# Designing a minibinder against a LysR family regulator

Our target is a DNA-binding transcriptional regulator of the LysR family, from Alphaproteobacteria.

The target sequence: MSDSEPTQRRPAQTGRASHNQGGLSSSTDDVHMGGQTRASTGLVELRDLRLAVIASQHRSLRQAAEAINIRQSTLSRRLRDLEYCLGSVLFERTNGGTRLTLAGREFLASVRHILGETDGAVRRLQARSRGENGRLSIGIYASLSTGNLFATLIEHHRQHPAVEIHTVDGGHDQLQCALSDNSVDIAIMTASRSGWDDRMLPLWSERVIAAIYTDHPLANNDLIYWSELAGEPILLPQYGPGPELERMLIAQLRDYGPQRLIRQESGLDRMLSLAAANYGVLLMLEGGTGVRHEGLVYKEVHNGDGPTRLNFAAYWREANGNPTLAPFLALLRQRYPDLSGARGPD

The starting minibinder: MDKYEEYLNRILKKFKSLFNLDDYKVDSVENDDEFVIVYLSNDDGEKLIAILRKKSGKIFFVAPDDDVWIQLLPDGELEIKPLDIEELIKKILE

Predicted starting complex, target first:
Amino acid sequence: MSDSEPTQRRPAQTGRASHNQGGLSSSTDDVHMGGQTRASTGLVELRDLRLAVIASQHRSLRQAAEAINIRQSTLSRRLRDLEYCLGSVLFERTNGGTRLTLAGREFLASVRHILGETDGAVRRLQARSRGENGRLSIGIYASLSTGNLFATLIEHHRQHPAVEIHTVDGGHDQLQCALSDNSVDIAIMTASRSGWDDRMLPLWSERVIAAIYTDHPLANNDLIYWSELAGEPILLPQYGPGPELERMLIAQLRDYGPQRLIRQESGLDRMLSLAAANYGVLLMLEGGTGVRHEGLVYKEVHNGDGPTRLNFAAYWREANGNPTLAPFLALLRQRYPDLSGARGPD
Amino acid sequence: MDKYEEYLNRILKKFKSLFNLDDYKVDSVENDDEFVIVYLSNDDGEKLIAILRKKSGKIFFVAPDDDVWIQLLPDGELEIKPLDIEELIKKILE
Repeated sequence: MSDSEPTQRRPAQTGRASHNQGGLSSSTDDVHMGGQTRASTGLVELRDLRLAVIASQHRSLRQAAEAINIRQSTLSRRLRDLEYCLGSVLFERTNGGTRLTLAGREFLASVRHILGETDGAVRRLQARSRGENGRLSIGIYASLSTGNLFATLIEHHRQHPAVEIHTVDGGHDQLQCALSDNSVDIAIMTASRSGWDDRMLPLWSERVIAAIYTDHPLANNDLIYWSELAGEPILLPQYGPGPELERMLIAQLRDYGPQRLIRQESGLDRMLSLAAANYGVLLMLEGGTGVRHEGLVYKEVHNGDGPTRLNFAAYWREANGNPTLAPFLALLRQRYPDLSGARGPD
Repeated sequence: MDKYEEYLNRILKKFKSLFNLDDYKVDSVENDDEFVIVYLSNDDGEKLIAILRKKSGKIFFVAPDDDVWIQLLPDGELEIKPLDIEELIKKILE
């Protein structure tokens, strides 16, 4: 006998079917901890959990319903039914639409993980029939104009020409969320001990670069020391490696007082143009130096020990079932065997 | 020092370089017939513990201030987990 049949109805509430009533209203509080229940969590369907995640990603239920091509009334009813099964409301009305309650936010963080595990299992089941084509989604911090990731993608395409590559830009937190909900299969980011709780592969380092207006006095130097940036307006990207470059700048120049930081949300091409117009010295990583701009020079930024570097790593979930991921990881291991040659004490 | 300690120190050097932990200094080393354990800290009091189990060759890093433990896997992969002492001990003894 299946465990899918819940106990009988709960006639505790006469609420409307409209989404305007908010979430589930129930008078069955006395069944929370007891041996009897008027609702069963065994009736929670994955489909409805997916709808809740989608609804949380839009300002209103109307927008969410439009995104998945269903009627708003259908979405509202399914979310209300879900809240009834859970015994708790996940969404609340706002002047601008709907948003998650605190409990809803905490619950949906767990739901995203569960849905990711489920999707991974399905993909692993399917993997034995698809290895020659498919789609690999890569989360990327910044630029592919030159450097190690670009070189890796060239080789990957030669080996797997039928695999579609899709790239997703983001900062560290955004890409970690994308890994967790499977919208990205692998992220290439700077190495960090915190914020991640799954698989990581060390890869390469990139030098910190100053992109400098050609007539700036520092453009005559062969290289730049951090101290020489003191007092300069510094252009930084808002996302990607920008926060890490900012922390590094602050740490390196802590004895020089506050620095003028000019944060921009724009992409690399506009950032380079602002630097070429002498709005400030742009801090970036060497992977972006494949873009040529006649108004700029690129200079390594050095500390007392040589070029300043940031280390990159690949991040992925072990449970990811995309069959295109394993060959890409194998290529990365082959190309960047930093820790891979560490055998026992022979 | 023995070959196990040399091995762990070689890996530890690479690990420190990966995460920019060169400011961590060795506080003490325990080396017995089962384990090599290296305890490190920096000037801010942050801790790092590197563990080699001699019988298995497995290597672990514990970073309490980041609330994680990390296992070195074959092919140079790292597995990062939230710090849970019971799970860590279980994993070390596998």

Every structure and outcome we discuss is a computer prediction, and none is a measurement.

## Step 1: Y4R and I11P

We begin with Y4R and I11P, both in the binder's first helix, and the pair is predicted to diminish binding sharply. In the starting design, our first baseline, Tyr4 rests against the target's Pro345 and Ile11 against its Ala342. After the changes, the model cannot place the binder with any confidence.

Proline is a natural suspect, since it cannot donate the backbone hydrogen bond that a helix needs. But we also trade an aromatic ring for a charge, so we cannot divide the blame. We keep neither change.

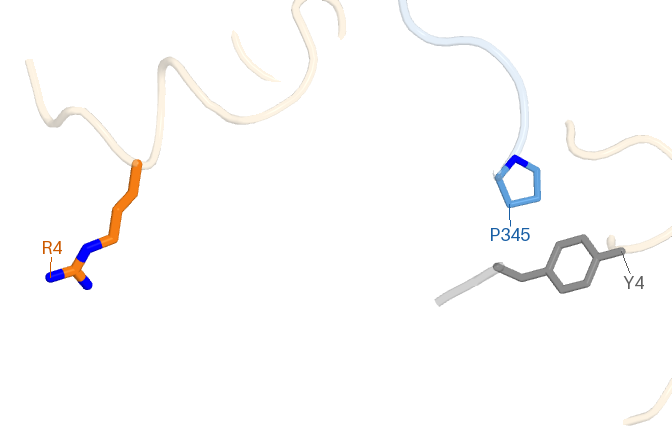
Y4R near the target's Pro345, with the variant laid onto the earlier design's pose, the old side chain in gray, the new one in orange and the target in blue. In every panel, a dashed line is a polar contact in that particular model; some don't hold up in repeat predictions, and the text doesn't count them.

## Step 2: A63L

With A63L, in the fourth strand, the binder is more likely to bind, by the model. Alanine only grazes the target's Arg193, and leucine does much the same. The new interaction appears elsewhere: the backbone of the binder's Phe19 now hydrogen-bonds to Arg193.

Perhaps the larger side chain helps settle the binder around that arginine, though its own contacts do not explain the gain. This design becomes the baseline.

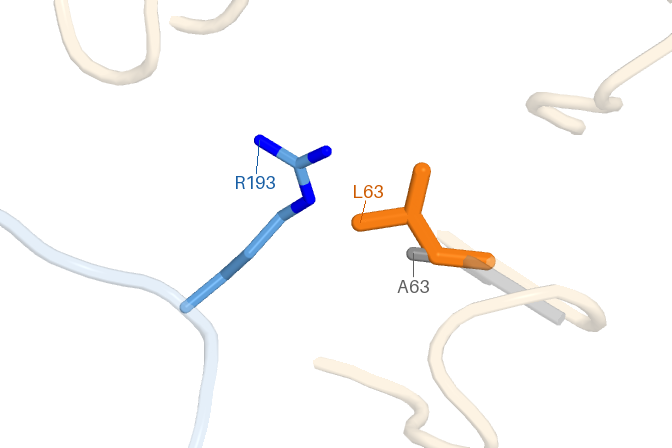
A63L beside the target's Arg193.

## Step 3: V68A and K81E

Next come V68A in the fifth strand and K81E in the sixth, which together are predicted to diminish binding. Val68 lightly touches the target's Arg193, and Lys81 its Asp197; neither replacement holds a steady contact. Elsewhere, the binder's Leu18 and Phe19 lose their backbone hydrogen bonds to the target, although its Tyr24 gains a hydrogen bond to Arg193.

Putting a negative charge near an aspartate may be unfavorable, but this step does not isolate that effect. The baseline stays.

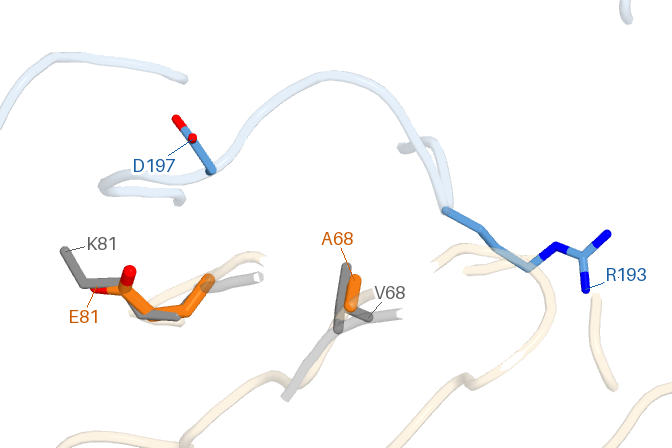
V68A and K81E, with the target's Arg193 and Asp197.

## Step 4: L78N

L78N, in the sixth strand, leaves the binder far less likely to bind, by the model. Look at what Leu78 does in the baseline. Its backbone hydrogen-bonds to that of the target's Met200, as neighboring strands do in a sheet, while its side chain nestles against Met200, Pro202 and Leu339. With asparagine, no reliable binding arrangement emerges.

The two residues are similar in size, so the likely problem is a polar amide in a greasy site. We keep leucine.

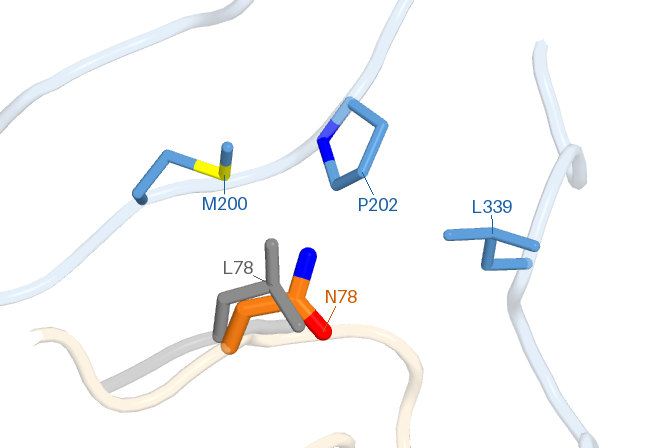
L78N among the target's Met200, Pro202 and Leu339.

## Step 5: L18F and L63A

Now we combine L18F in the first helix with L63A, a return to alanine, and predicted binding is about the same. Leu18 lies against the target's Ala191 and Pro202, with a backbone hydrogen bond to Asn311. Phenylalanine preserves all that and also reaches Phe312 and Ala313. Meanwhile, Ala63 has no lasting contact with the target.

The ring may be making up for the loss of Leu63, but we do not see L18F alone. Neither change goes forward.

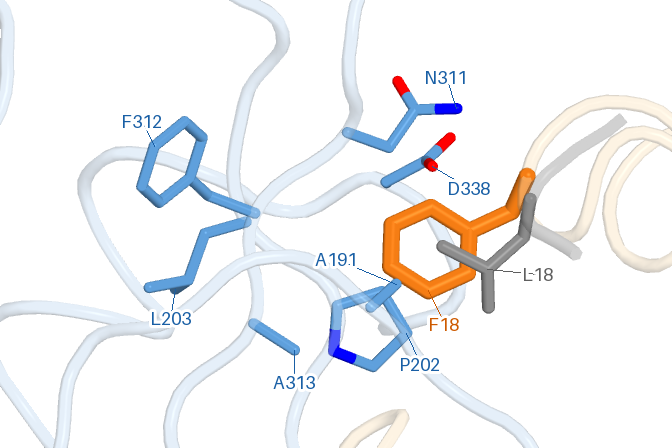
L18F with nearby target residues, including Ala191, Pro202, Asn311, Phe312 and Ala313.

## Step 6: F19Y and P82Q

F19Y, in the first helix, and P82Q, in the sixth strand, make the design less likely to bind, by the model. Phe19 sits against the target's Ala191, Ser192, Arg193 and Met200. Tyrosine retains Arg193 and Met200 but loses the others, along with the backbone hydrogen bond. Gln82 only brushes the target's Asp197, where proline makes firmer contact.

The added hydroxyl may fit poorly in a snug site, though either change could be responsible. We return to the baseline.

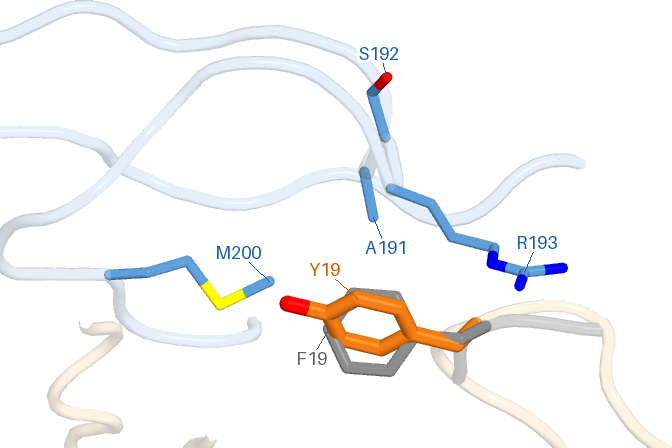
F19Y beside the target's Ala191, Ser192, Arg193 and Met200.

## Step 7: Y7F

Y7F removes a hydroxyl from the first helix and leaves predicted binding essentially unchanged. Tyr7 lies along the target's Ala342, Gly344 and Pro345, and phenylalanine covers the same loop, adding Arg343. The ring, then, appears to do the work here. With no gain, Tyr7 stays.

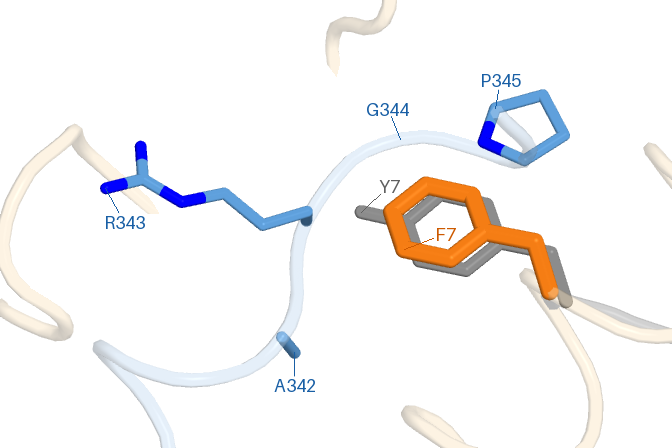
Y7F along the target loop from Ala342 to Pro345.

## Step 8: K3F and V68S

With K3F in the first helix and V68S in the fifth strand, the design is about as likely to bind as before, by the model. Phe3 keeps the lysine's contact with the target's Pro345 but gives up its salt bridge to Asp346. Ser68 loses the valine's faint contact with the target's Arg193, and the backbone hydrogen bond from the binder's Phe19 goes too.

So neither that salt bridge nor that hydrogen bond seems essential, unless the changes offset each other. The baseline holds.

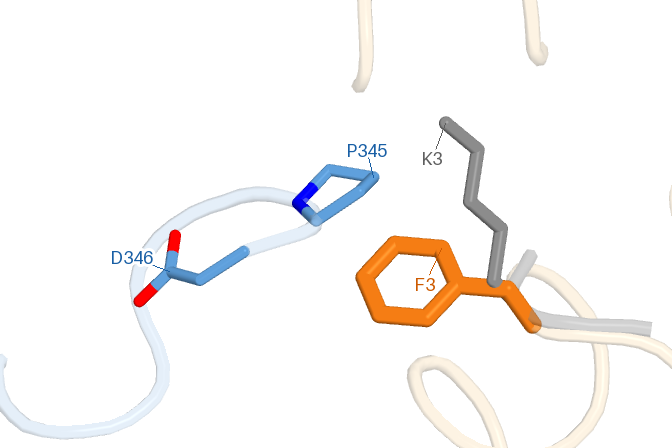
K3F near the target's Pro345 and Asp346.

## Step 9: G76Y

Placing a tyrosine in the sixth strand, G76Y, is predicted to diminish binding. Gly76 just skims the target's Leu201, Pro202 and Leu339. Tyrosine presses against Leu339 and Ser340, and the binder's Glu79 gains a salt bridge to the target's Arg199, but the binder's Leu72 loses its contact with Leu339.

New contacts, you see, need not help. The ring may crowd out Leu72, or the backbone may need a shape that glycine adopts more easily. We keep glycine.

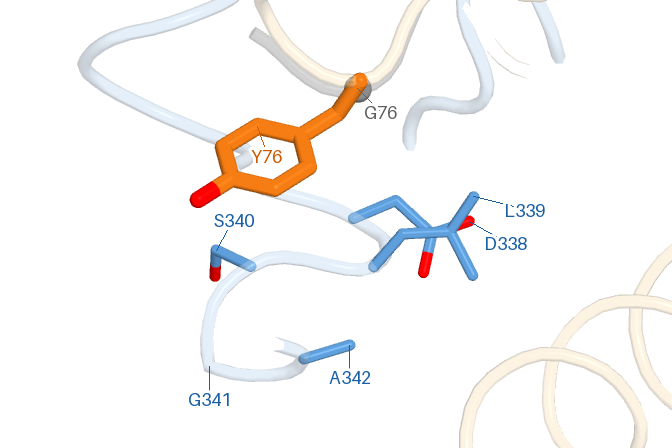
G76Y beside target residues Asp338 to Ala342, including Leu339 and Ser340.

## Step 10: I11M

Back in the first helix, I11M makes no real difference to predicted binding. In the current baseline, Ile11 has only a glancing contact with the target's Leu339, while methionine reaches Gly341 and Ala342. Both side chains are hydrophobic and compatible with a helix, which may be why either serves. Ile11 remains.

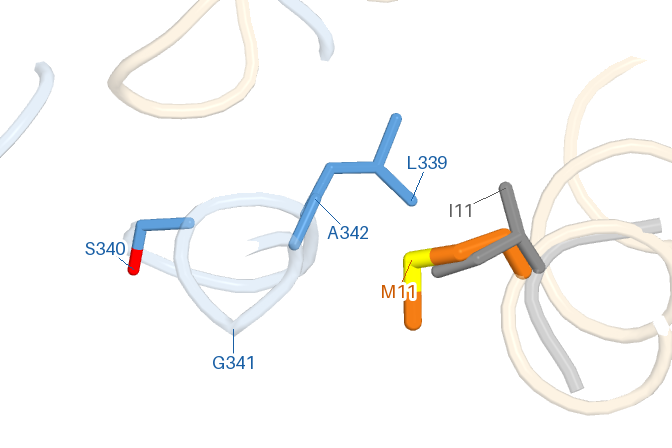
I11M near the target loop from Leu339 to Ala342.

## Step 11: E77V and I80M

E77V and I80M, both in the sixth strand, are together predicted to boost binding. Glu77 forms salt bridges with the target's Arg199 and Arg333 and touches Trp316. Valine gives up those bridges but lies against Arg199 and Trp316. Met80 preserves the isoleucine's contacts with the target's Trp196 and Met200 and its backbone pairing with Asp198, and it extends to Arg193.

Why might this work? Valine suits a strand, exposed salt bridges often contribute little, and flexible methionine may fill its site better. We cannot credit either change alone, and both enter the baseline.

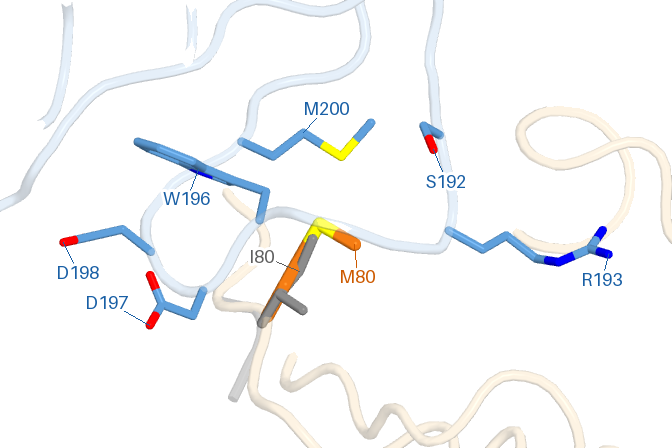
I80M with nearby target residues, including Arg193, Trp196, Asp198 and Met200.

## Step 12: L18A

Trimming the first helix with L18A leaves the design no more or less likely to bind, by the model. Alanine loses the leucine's contact with the target's Ala191 but keeps Pro202 and the backbone hydrogen bond to Asn311. The binder's Leu72 also slips away from the target's Leu339.

Taken with step 5, this suggests that side-chain size matters little at position 18, perhaps because the backbone bond persists throughout. We stay with leucine.

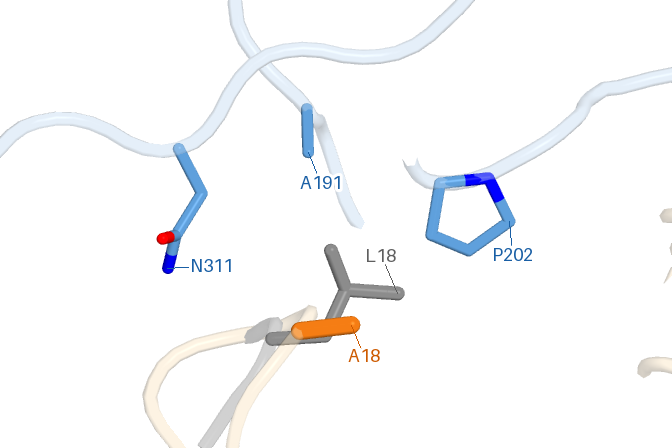
L18A beside the target's Ala191, Pro202 and Asn311.

## Step 13: R10E and F19R

R10E and F19R, both in the first helix, are predicted to diminish binding greatly. Glu10 loses the arginine's slight contact with the target's Gly344. Arg19 holds on to the target's Met200 but abandons Ala191, Ser192 and Arg193. The binder's Met80 also loses Arg193 and Trp196, and a new salt bridge from its Glu46 to Arg193 does not rescue the design.

A positive charge beside Arg193, in place of a hydrophobic ring, plausibly disrupts this whole patch, although R10E may contribute. Both changes are dropped.

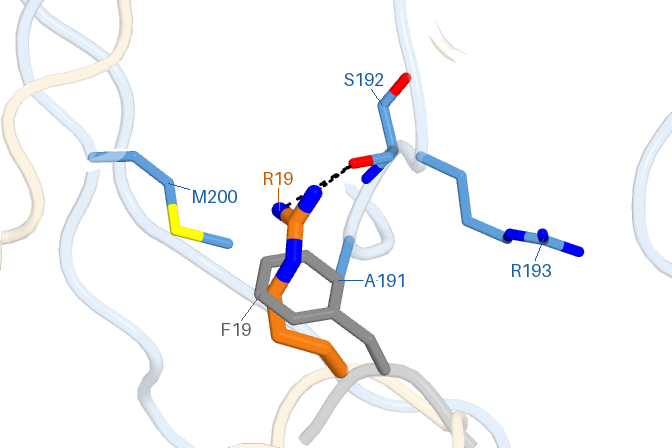
F19R with the target's Ala191, Ser192, Arg193 and Met200.

## Step 14: D75S

With D75S, in the loop before the sixth strand, the design is less likely to bind, by the model. Aspartate and serine both touch the target's Arg333, so the contacts do not explain the drop. The negative charge may help near that arginine, or aspartate may stabilize the turn. Asp75 stays.

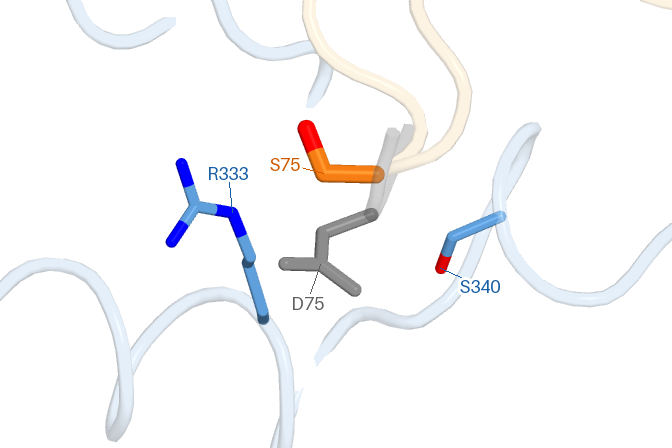
D75S near the target's Arg333 and Ser340.

## The resulting design

The best design is the one from step 11, carrying A63L, E77V and I80M. By the model, it is far more likely to bind than the starting design, and its interface is predicted with confidence.

Its sequence: MDKYEEYLNRILKKFKSLFNLDDYKVDSVENDDEFVIVYLSNDDGEKLIAILRKKSGKIFFVLPDDDVWIQLLPDGVLEMKPLDIEELIKKILE

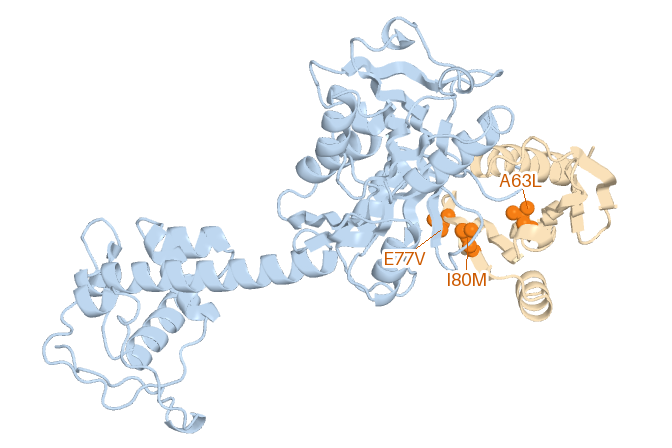
The final complex, with the target in pale blue, the binder in pale orange and the side chains that differ from the start as orange spheres.

## What this target wants

The predictions favor a binder strand that pairs with the target's backbone at Asp198 and Met200. On that strand, they favor hydrophobic Leu78 against the target's Met200, Pro202 and Leu339, a small Gly76, and Val77 together with Met80. Just before it, aspartate is preferred to serine at position 75, near the target's Arg333.

Around the target's Arg193, the favored binder residues are Phe19 and Leu63, with Asp66 supplying a salt bridge throughout the starting and final designs. Along the first helix, either aromatic ring tested serves at position 7, against the target loop around Pro345, and positions 11 and 18 tolerate some variety in nonpolar side chains.

The predictions argue against a polar residue at position 78 and bulk at 76. More tentatively, since these come from paired changes, they also discourage proline within the helix, a hydroxyl or positive charge at 19, and a negative charge at 81, near the target's Asp197.